The target was a metalloregulator ArsR/SmtB family transcription factor from Bacillota.

Target sequence: MTEIYKALSDESRLRILNLLLQRELCVCEIEAVLSMSQTNVSRHLNKLRSAGIVGHSKKAQWVYYALNPEFVDQHPYLYQHLKEQLNKEPQFISDLDRLNSGKTQAELCASPATKLLKEKL

Starting nanobody, numbered sequentially along the chain: QVQLVETGGGLVQPGGSLRLSCTASGFTSDVNFLNWVRQAPGKGLEWLSGIYNTDGATYYADSVKGRFTISRDNAKNTLYLQMNSLQPDDTAVYFCAKVEYKLKEDYTEIVQLIWGQGTQVTVSS

Structure prediction before any mutation:
Amino acid sequence: MTEIYKALSDESRLRILNLLLQRELCVCEIEAVLSMSQTNVSRHLNKLRSAGIVGHSKKAQWVYYALNPEFVDQHPYLYQHLKEQLNKEPQFISDLDRLNSGKTQAELCASPATKLLKEKL
Amino acid sequence: QVQLVETGGGLVQPGGSLRLSCTASGFTSDVNFLNWVRQAPGKGLEWLSGIYNTDGATYYADSVKGRFTISRDNAKNTLYLQMNSLQPDDTAVYFCAKVEYKLKEDYTEIVQLIWGQGTQVTVSS
């Protein structure tokens, strides 16, 4: 229980978790929506995974994350609280608006690379 | 090391078509994203299209979707951009660019960007 609360005690991790409450996402989608670096997103996801809140899998070139079904089964009141409360704050509402902007996974996952390609190096 | 060489640029009339080629030397066993990017006179860089070497997934900017087609020939290690219905505002230097990734256990990391020298495309009557 302590590890779960430690994992939840960070705004960036709660923003990531709120996206994953909607659906399974790849790391690049989370990067694009939150405008966070790959390294930072991955670090936060690893903390959520170590606490048993999320799981991951590899599909082709991408690593995907989703809520761990066992977390939902073992902590139904916490899960429901997170679902209901996070979407009441402006930052989290804004994050979901960007996630639901109609952009495809393909468009979102290309974004980190295409941003770099638009900046002269 | 890794080098990208673009060919196929030139002068074309409005409504015309042109096919750009990019020959790549060298590759890794990791994921590579091969791209076309253009720079119109006095403008910044505009990403147009990309294709992954793993599953061949393709991506397009809205500005060229439906008119441009990215493809590759693995045997020739060559990337193509078929450009149809060209208009004067498509006039630009077109670059081939490669984004190299490393697939790690928990994430996919961008490790290098590689650019070609560019090829000029001019659309004028």

All structures and binding outcomes described here were computed, and none was tested by experiment.

## Design 1: position 104

Substituting K to D at position 104, in CDR3, gave a design that ranked worse than the starting nanobody, which remained the template. K104 had only grazed target K58 and V63. An acidic residue near K58 might have seemed a good match, but the variant could not be placed reliably on the target, and the contacts did not explain the loss.

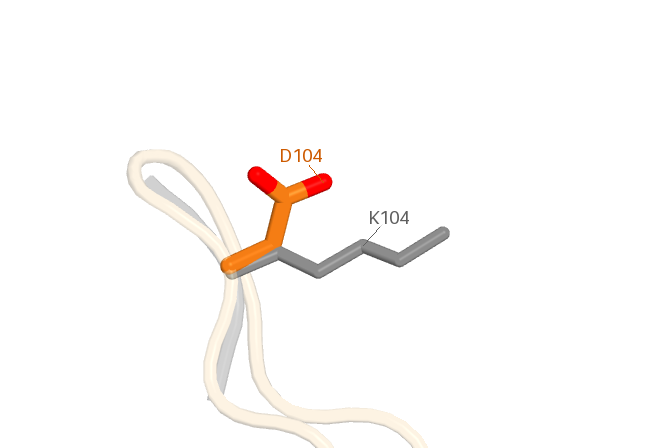
K to D at position 104, with the old side chain in gray and the new in orange; target residues, blue in other close-ups, were too distant to be drawn. Here and below, any dashes link polar atoms that lie close in one sampled model; the description keeps to bonds found in a majority of the models.

## Design 2: position 54

With T to Q at position 54, in CDR2, the nanobody was predicted to bind more weakly. T54 had formed a hydrogen bond with target Q61, whereas the variant yielded no dependable model of the complex. Glutamine can also form hydrogen bonds, so its extra length and flexibility may have been the difficulty. Threonine was retained.

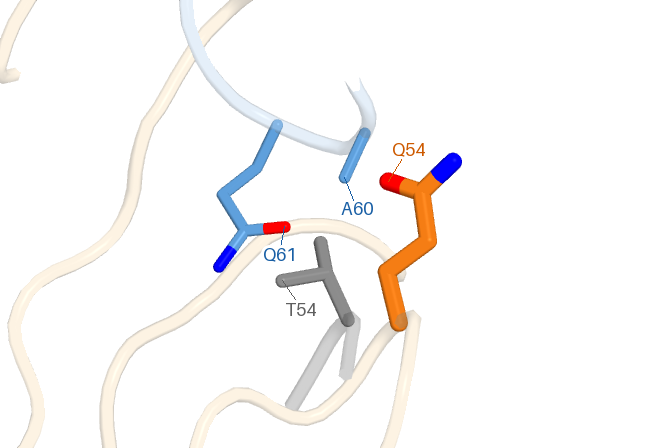
T to Q at position 54, beside target A60 and Q61.

## Design 3: position 59

The substitution Y to A at position 59, also in CDR2, was predicted to be helpful. The tyrosine had rested against A106 and A110 in a helical part of the target, and alanine contacted target E107 instead. Removing the large ring plausibly let this edge of the binder settle more comfortably against the helix. The design carrying A59 became the template.

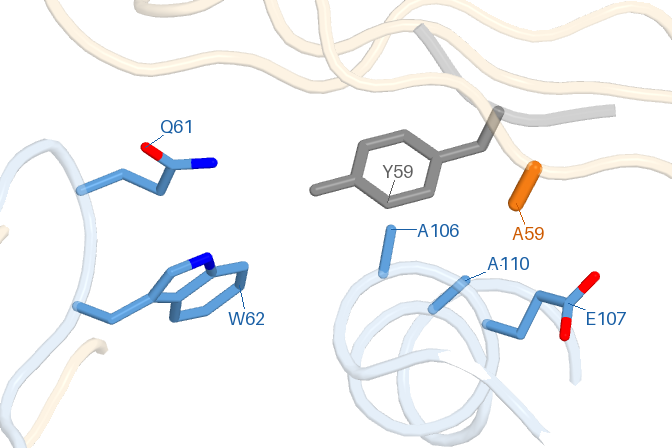
Y to A at position 59, with target Q61, W62, A106, E107 and A110.

## Design 4: position 31

A design with V to F at position 31, in CDR1, was predicted to bind more tightly than the template. Valine had reached only Q61 in a target loop, while phenylalanine lay against both Q61 and A60. The longer, flatter side chain probably covered more of this loop. F31 was carried forward alongside A59 in the new template.

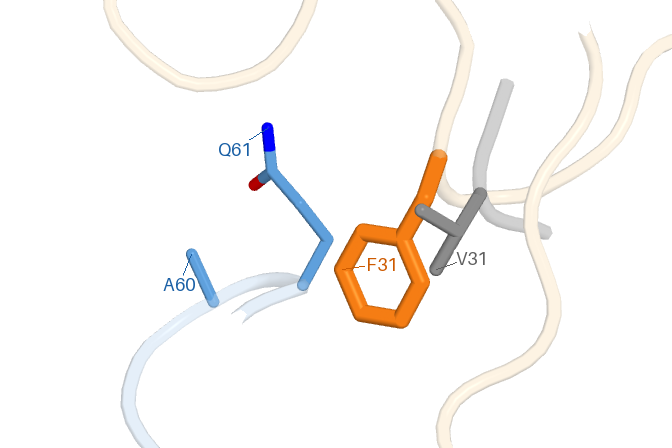
V to F at position 31, next to target A60 and Q61.

## Design 5: position 107

Changing Y to N at position 107, in CDR3, was predicted to be harmful. Tyrosine had lain against target Q38, but asparagine met target R49, and the binder shifted. Binder N32 gained a hydrogen bond to the target backbone at Q61, and both N32 and F33 reached target W62. In exchange, binder F31, F33 and V37 lost their respective contacts with target Q61, A110 and L117. The ring may therefore have helped to orient the whole nanobody, and Y107 was kept.

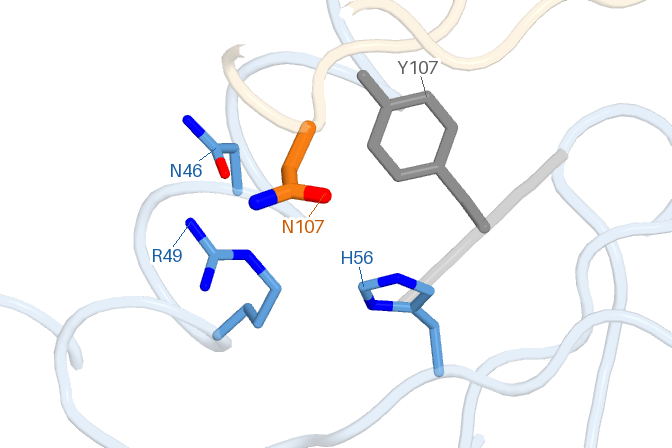
Y to N at position 107, with the old binder laid onto the new pose near target N46, R49 and H56.

## Design 6: position 31

The design bearing F to I at position 31 ranked worse and was set aside. Like the original valine, isoleucine touched target Q61 without reaching A60. Both branched aliphatic residues thus fell behind phenylalanine, suggesting that this CDR1 position benefited from the reach or flat face of a ring more than from hydrophobicity alone.

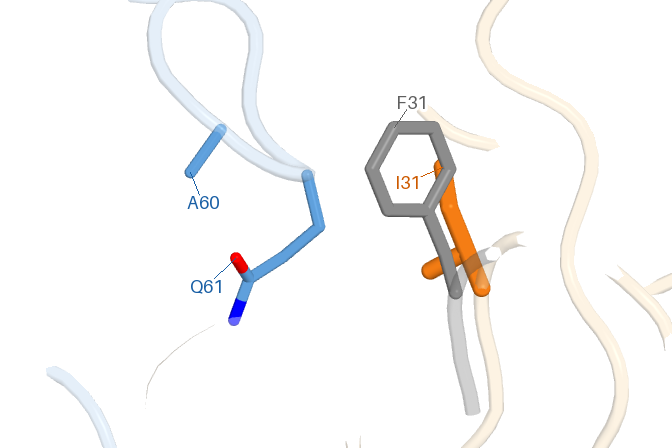
F to I at position 31, beside target A60 and Q61.

## Design 7: position 59

Reverting A to Y at position 59, now with F31 present, produced a design predicted to bind far worse. This CDR2 residue exchanged its contact with target E107 for one with A106. Binder L103 gained target Q61, but framework K65 lost its salt bridge to target E107, and framework V37 lost target L117. Together with design 3, this suggested that a bulky residue here hindered the framework's approach to the target. A59 stayed in the template.

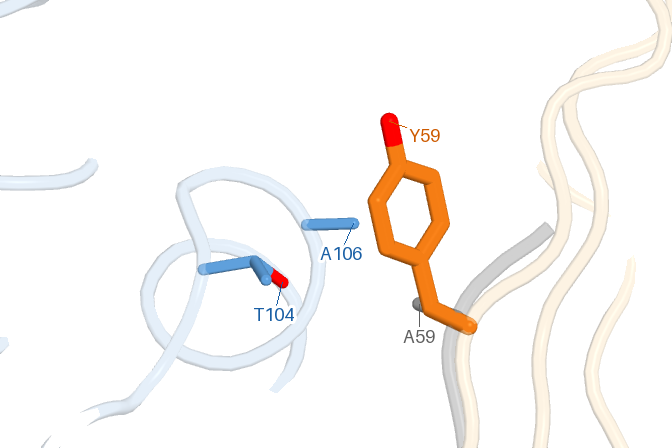
A to Y at position 59, with the old binder laid onto the new pose near target T104 and A106.

## Design 8: position 106

Weaker binding was predicted for D to M at position 106, in CDR3. Aspartate had formed a salt bridge with target R49 and hydrogen bonds with N46 and H56. Methionine still leaned on R49 and H56 and made a backbone hydrogen bond to target Y65, but it lacked the charge and polar groups of aspartate. Nonpolar contact appeared to be a poor replacement at this polar patch, and D106 was retained.

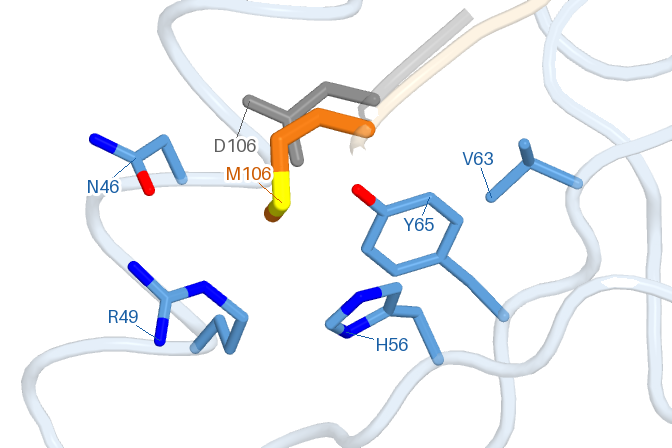
D to M at position 106, among target N46, R49, H56, V63 and Y65.

## Design 9: position 57

After A to I at position 57, in CDR2, the nanobody ranked worse. Alanine and isoleucine each made only a marginal contact with target A106, so the added bulk brought no new interaction. The contacts gave no clear reason for the decline, and the template was unchanged.

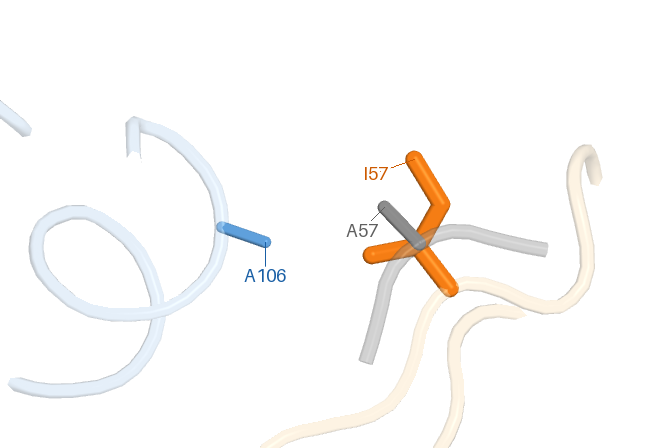
A to I at position 57, near target A106.

## Design 10: position 34

The substitution L to M at position 34, in CDR1, was predicted to be harmless, ranking about level with the template. Neither residue made a persistent contact with the target. This position usually faces the core of a nanobody, where one hydrophobic residue can plausibly stand in for another of similar size. The substitution was not carried forward.

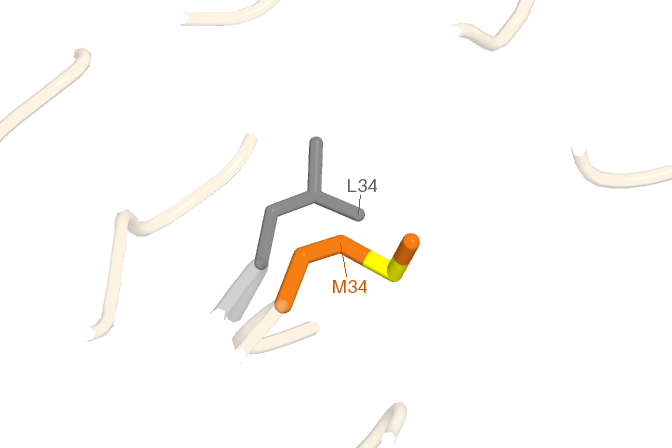
L to M at position 34, with no target residue close enough to be drawn.

## Design 11: position 103

Introducing L to Y at position 103, in CDR3, made the design rank far worse. Leucine had touched both K58 and W62 of the target, whereas tyrosine kept only K58. Binder Y101 also lost target W62, and binder E105 lost its salt bridge to K58, although binder Y107 gained target S42. The larger, stiffer ring seemed to unsettle several neighboring interactions along the target strands. L103 was kept.

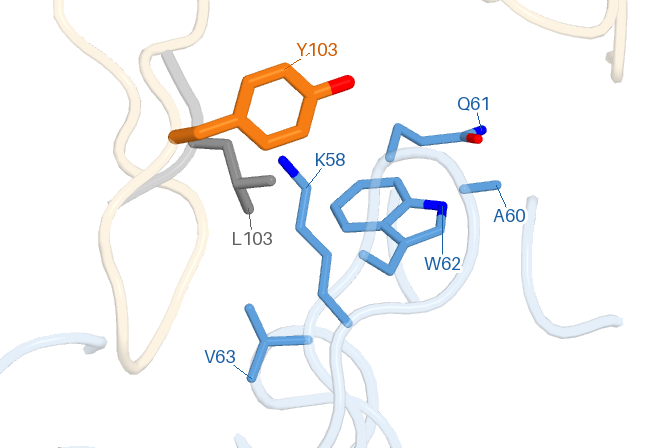
L to Y at position 103, with target K58, A60, Q61, W62 and V63.

## Design 12: position 33

With F to W at position 33, in CDR1, the nanobody was predicted to bind much more weakly. F33 had sat against target A110 and A113, whose small side chains allow a ring to come close to the helix. No reliable bound arrangement emerged for the variant. The indole may have been too large for this space, and the template retained phenylalanine.

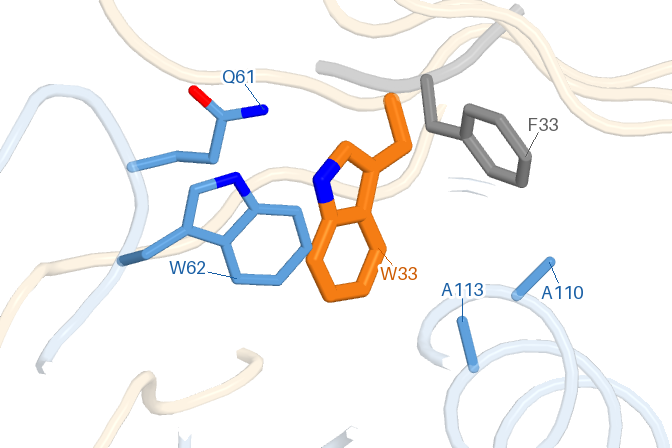
F to W at position 33, near target Q61, W62, A110 and A113.

## Design 13: position 101

The substitution Y to K at position 101, in CDR3, was predicted to be very harmful. Tyrosine had pressed against target W62, while lysine found no lasting partner. Binder V37, L103 and T108 also lost target L117, K58 and W62, respectively. New contacts from binder W47 to target A110 and from L103 to target Q61 did not compensate, nor did a hydrogen bond from binder Y52 to the target backbone at C109. A flexible, charged chain probably could not replace the aromatic surface beside W62, and Y101 remained.

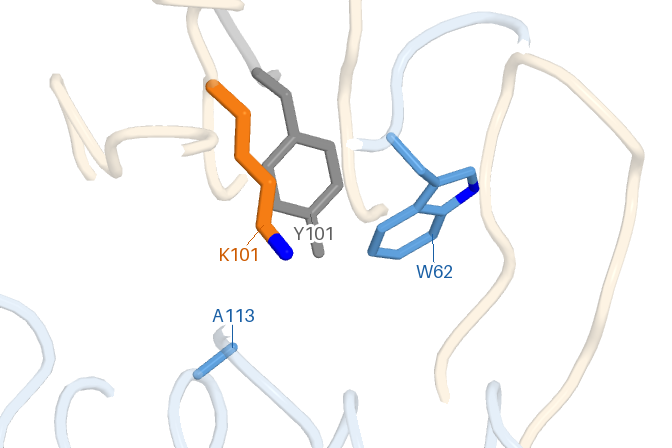
Y to K at position 101, with target W62 and A113.

## Design 14: position 107

A design with Y to F at position 107, in CDR3, ranked about the same as the template and did not replace it. Phenylalanine preserved the contact with target Q38 and added one with V27. Set against the asparagine of design 5, this suggested that the aromatic ring mattered here and that the hydroxyl group was dispensable.

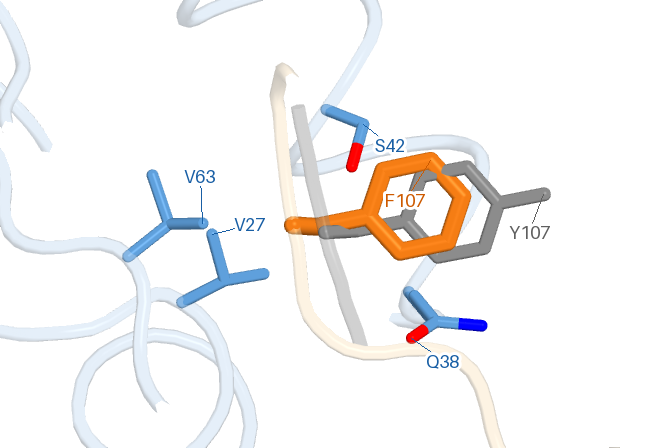
Y to F at position 107, among target V27, Q38, S42 and V63.

## Design 15: position 59

Much weaker binding was predicted for A to N at position 59, in CDR2. Alanine had fitted against target E107, but the asparagine variant had no trustworthy placement from which to read contacts. Since both tyrosine and asparagine ranked below alanine, the simplest inference was that this site favored a very small side chain. The template kept A59.

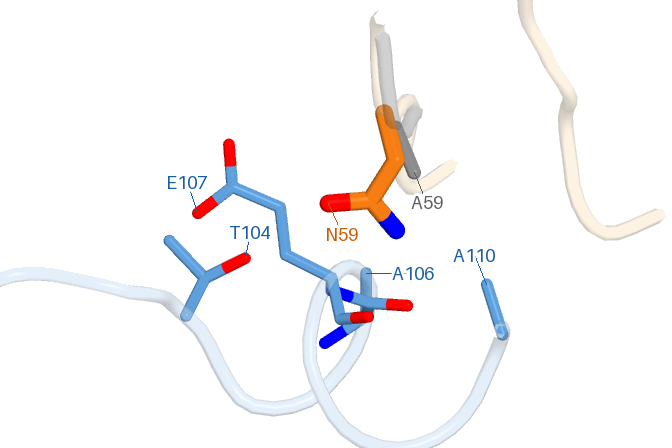
A to N at position 59, with the variant laid onto the earlier design's pose near target T104, A106, E107 and A110.

## Design 16: position 52

Changing Y to S at position 52, in CDR2, gave a design that ranked far worse. Y52 had spanned two parts of the target, touching W62 and A106 while forming a hydrogen bond to the backbone of A110. The variant could not be modelled on the target with confidence. Serine retained a hydroxyl group but presumably lacked the reach and surface to bridge these sites, and it was not adopted.

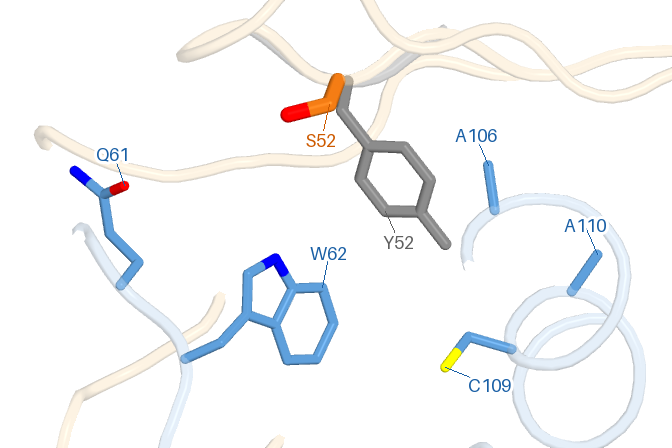
Y to S at position 52, with target Q61, W62, A106, C109 and A110.

## Design 17: position 97

The nanobody with A to Y at position 97, at the base of CDR3, was predicted to bind far worse. Alanine had only brushed target L117, whereas tyrosine engaged both T114 and L117. Binder N35 and V99, however, lost L117, and binder L45 moved from target K118 to L117. Binder W47 and L103 gained target A110 and Q61, respectively. The ring probably crowded a site that already accommodated L117, displacing existing contacts as it made its own. A97 was retained.

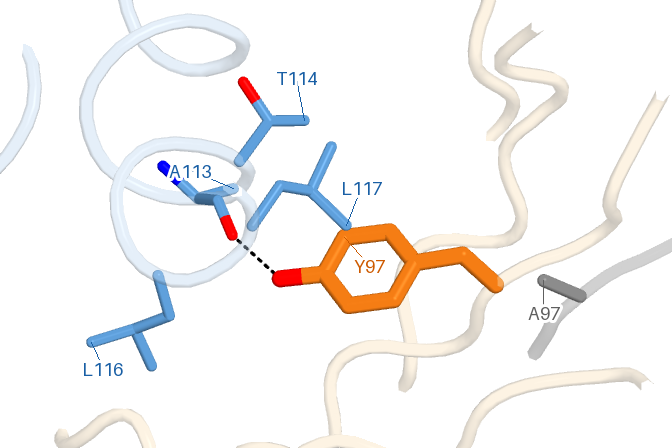
A to Y at position 97, beside target A113, T114, L116 and L117.

## The final design and the target's preferences

The best design overall was design 4, which combined Y to A at position 59 with V to F at position 31. It ranked far better than the starting nanobody, and its interface was predicted with moderate confidence.

Final sequence: QVQLVETGGGLVQPGGSLRLSCTASGFTSDFNFLNWVRQAPGKGLEWLSGIYNTDGATAYADSVKGRFTISRDNAKNTLYLQMNSLQPDDTAVYFCAKVEYKLKEDYTEIVQLIWGQGTQVTVSS

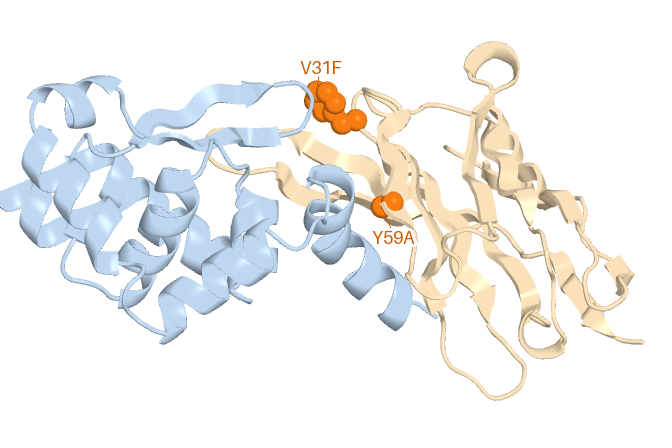
The final complex, with the target in pale blue, the binder in pale orange and the substituted side chains F31 and A59 as orange spheres.

The predictions favored a largely hydrophobic binder surface along the target stretch from A110 to K120. Binder F33 covered A110 and A113, while N35, V37, V99, L113 and W115 surrounded target L117, flanked by binder L45, W47 and I110. Of these, only F33 was varied, so the roles of the others rested on modelled contacts. Near target E107, the preference was for a small alanine at binder position 59, accompanied by a salt bridge from binder K65.

Around target K58 to W62, the predictions favored aromatic residues at binder positions 31, 52 and 101, leucine at 103 and a short hydrogen-bonding threonine at 54, with binder E105 pairing with K58. The polar patch of target N46, R49 and H56 suited aspartate at binder position 106, and target Q38 suited either tyrosine or phenylalanine at 107.

The predictions argued against adding bulk at binder positions 33, 54, 57, 59, 97 and 103, removing the rings at 31, 52, 101 and 107, making 106 nonpolar, or reversing the charge at 104. A larger side chain was favored where it reached additional target surface while preserving the contacts around it, as F31 did.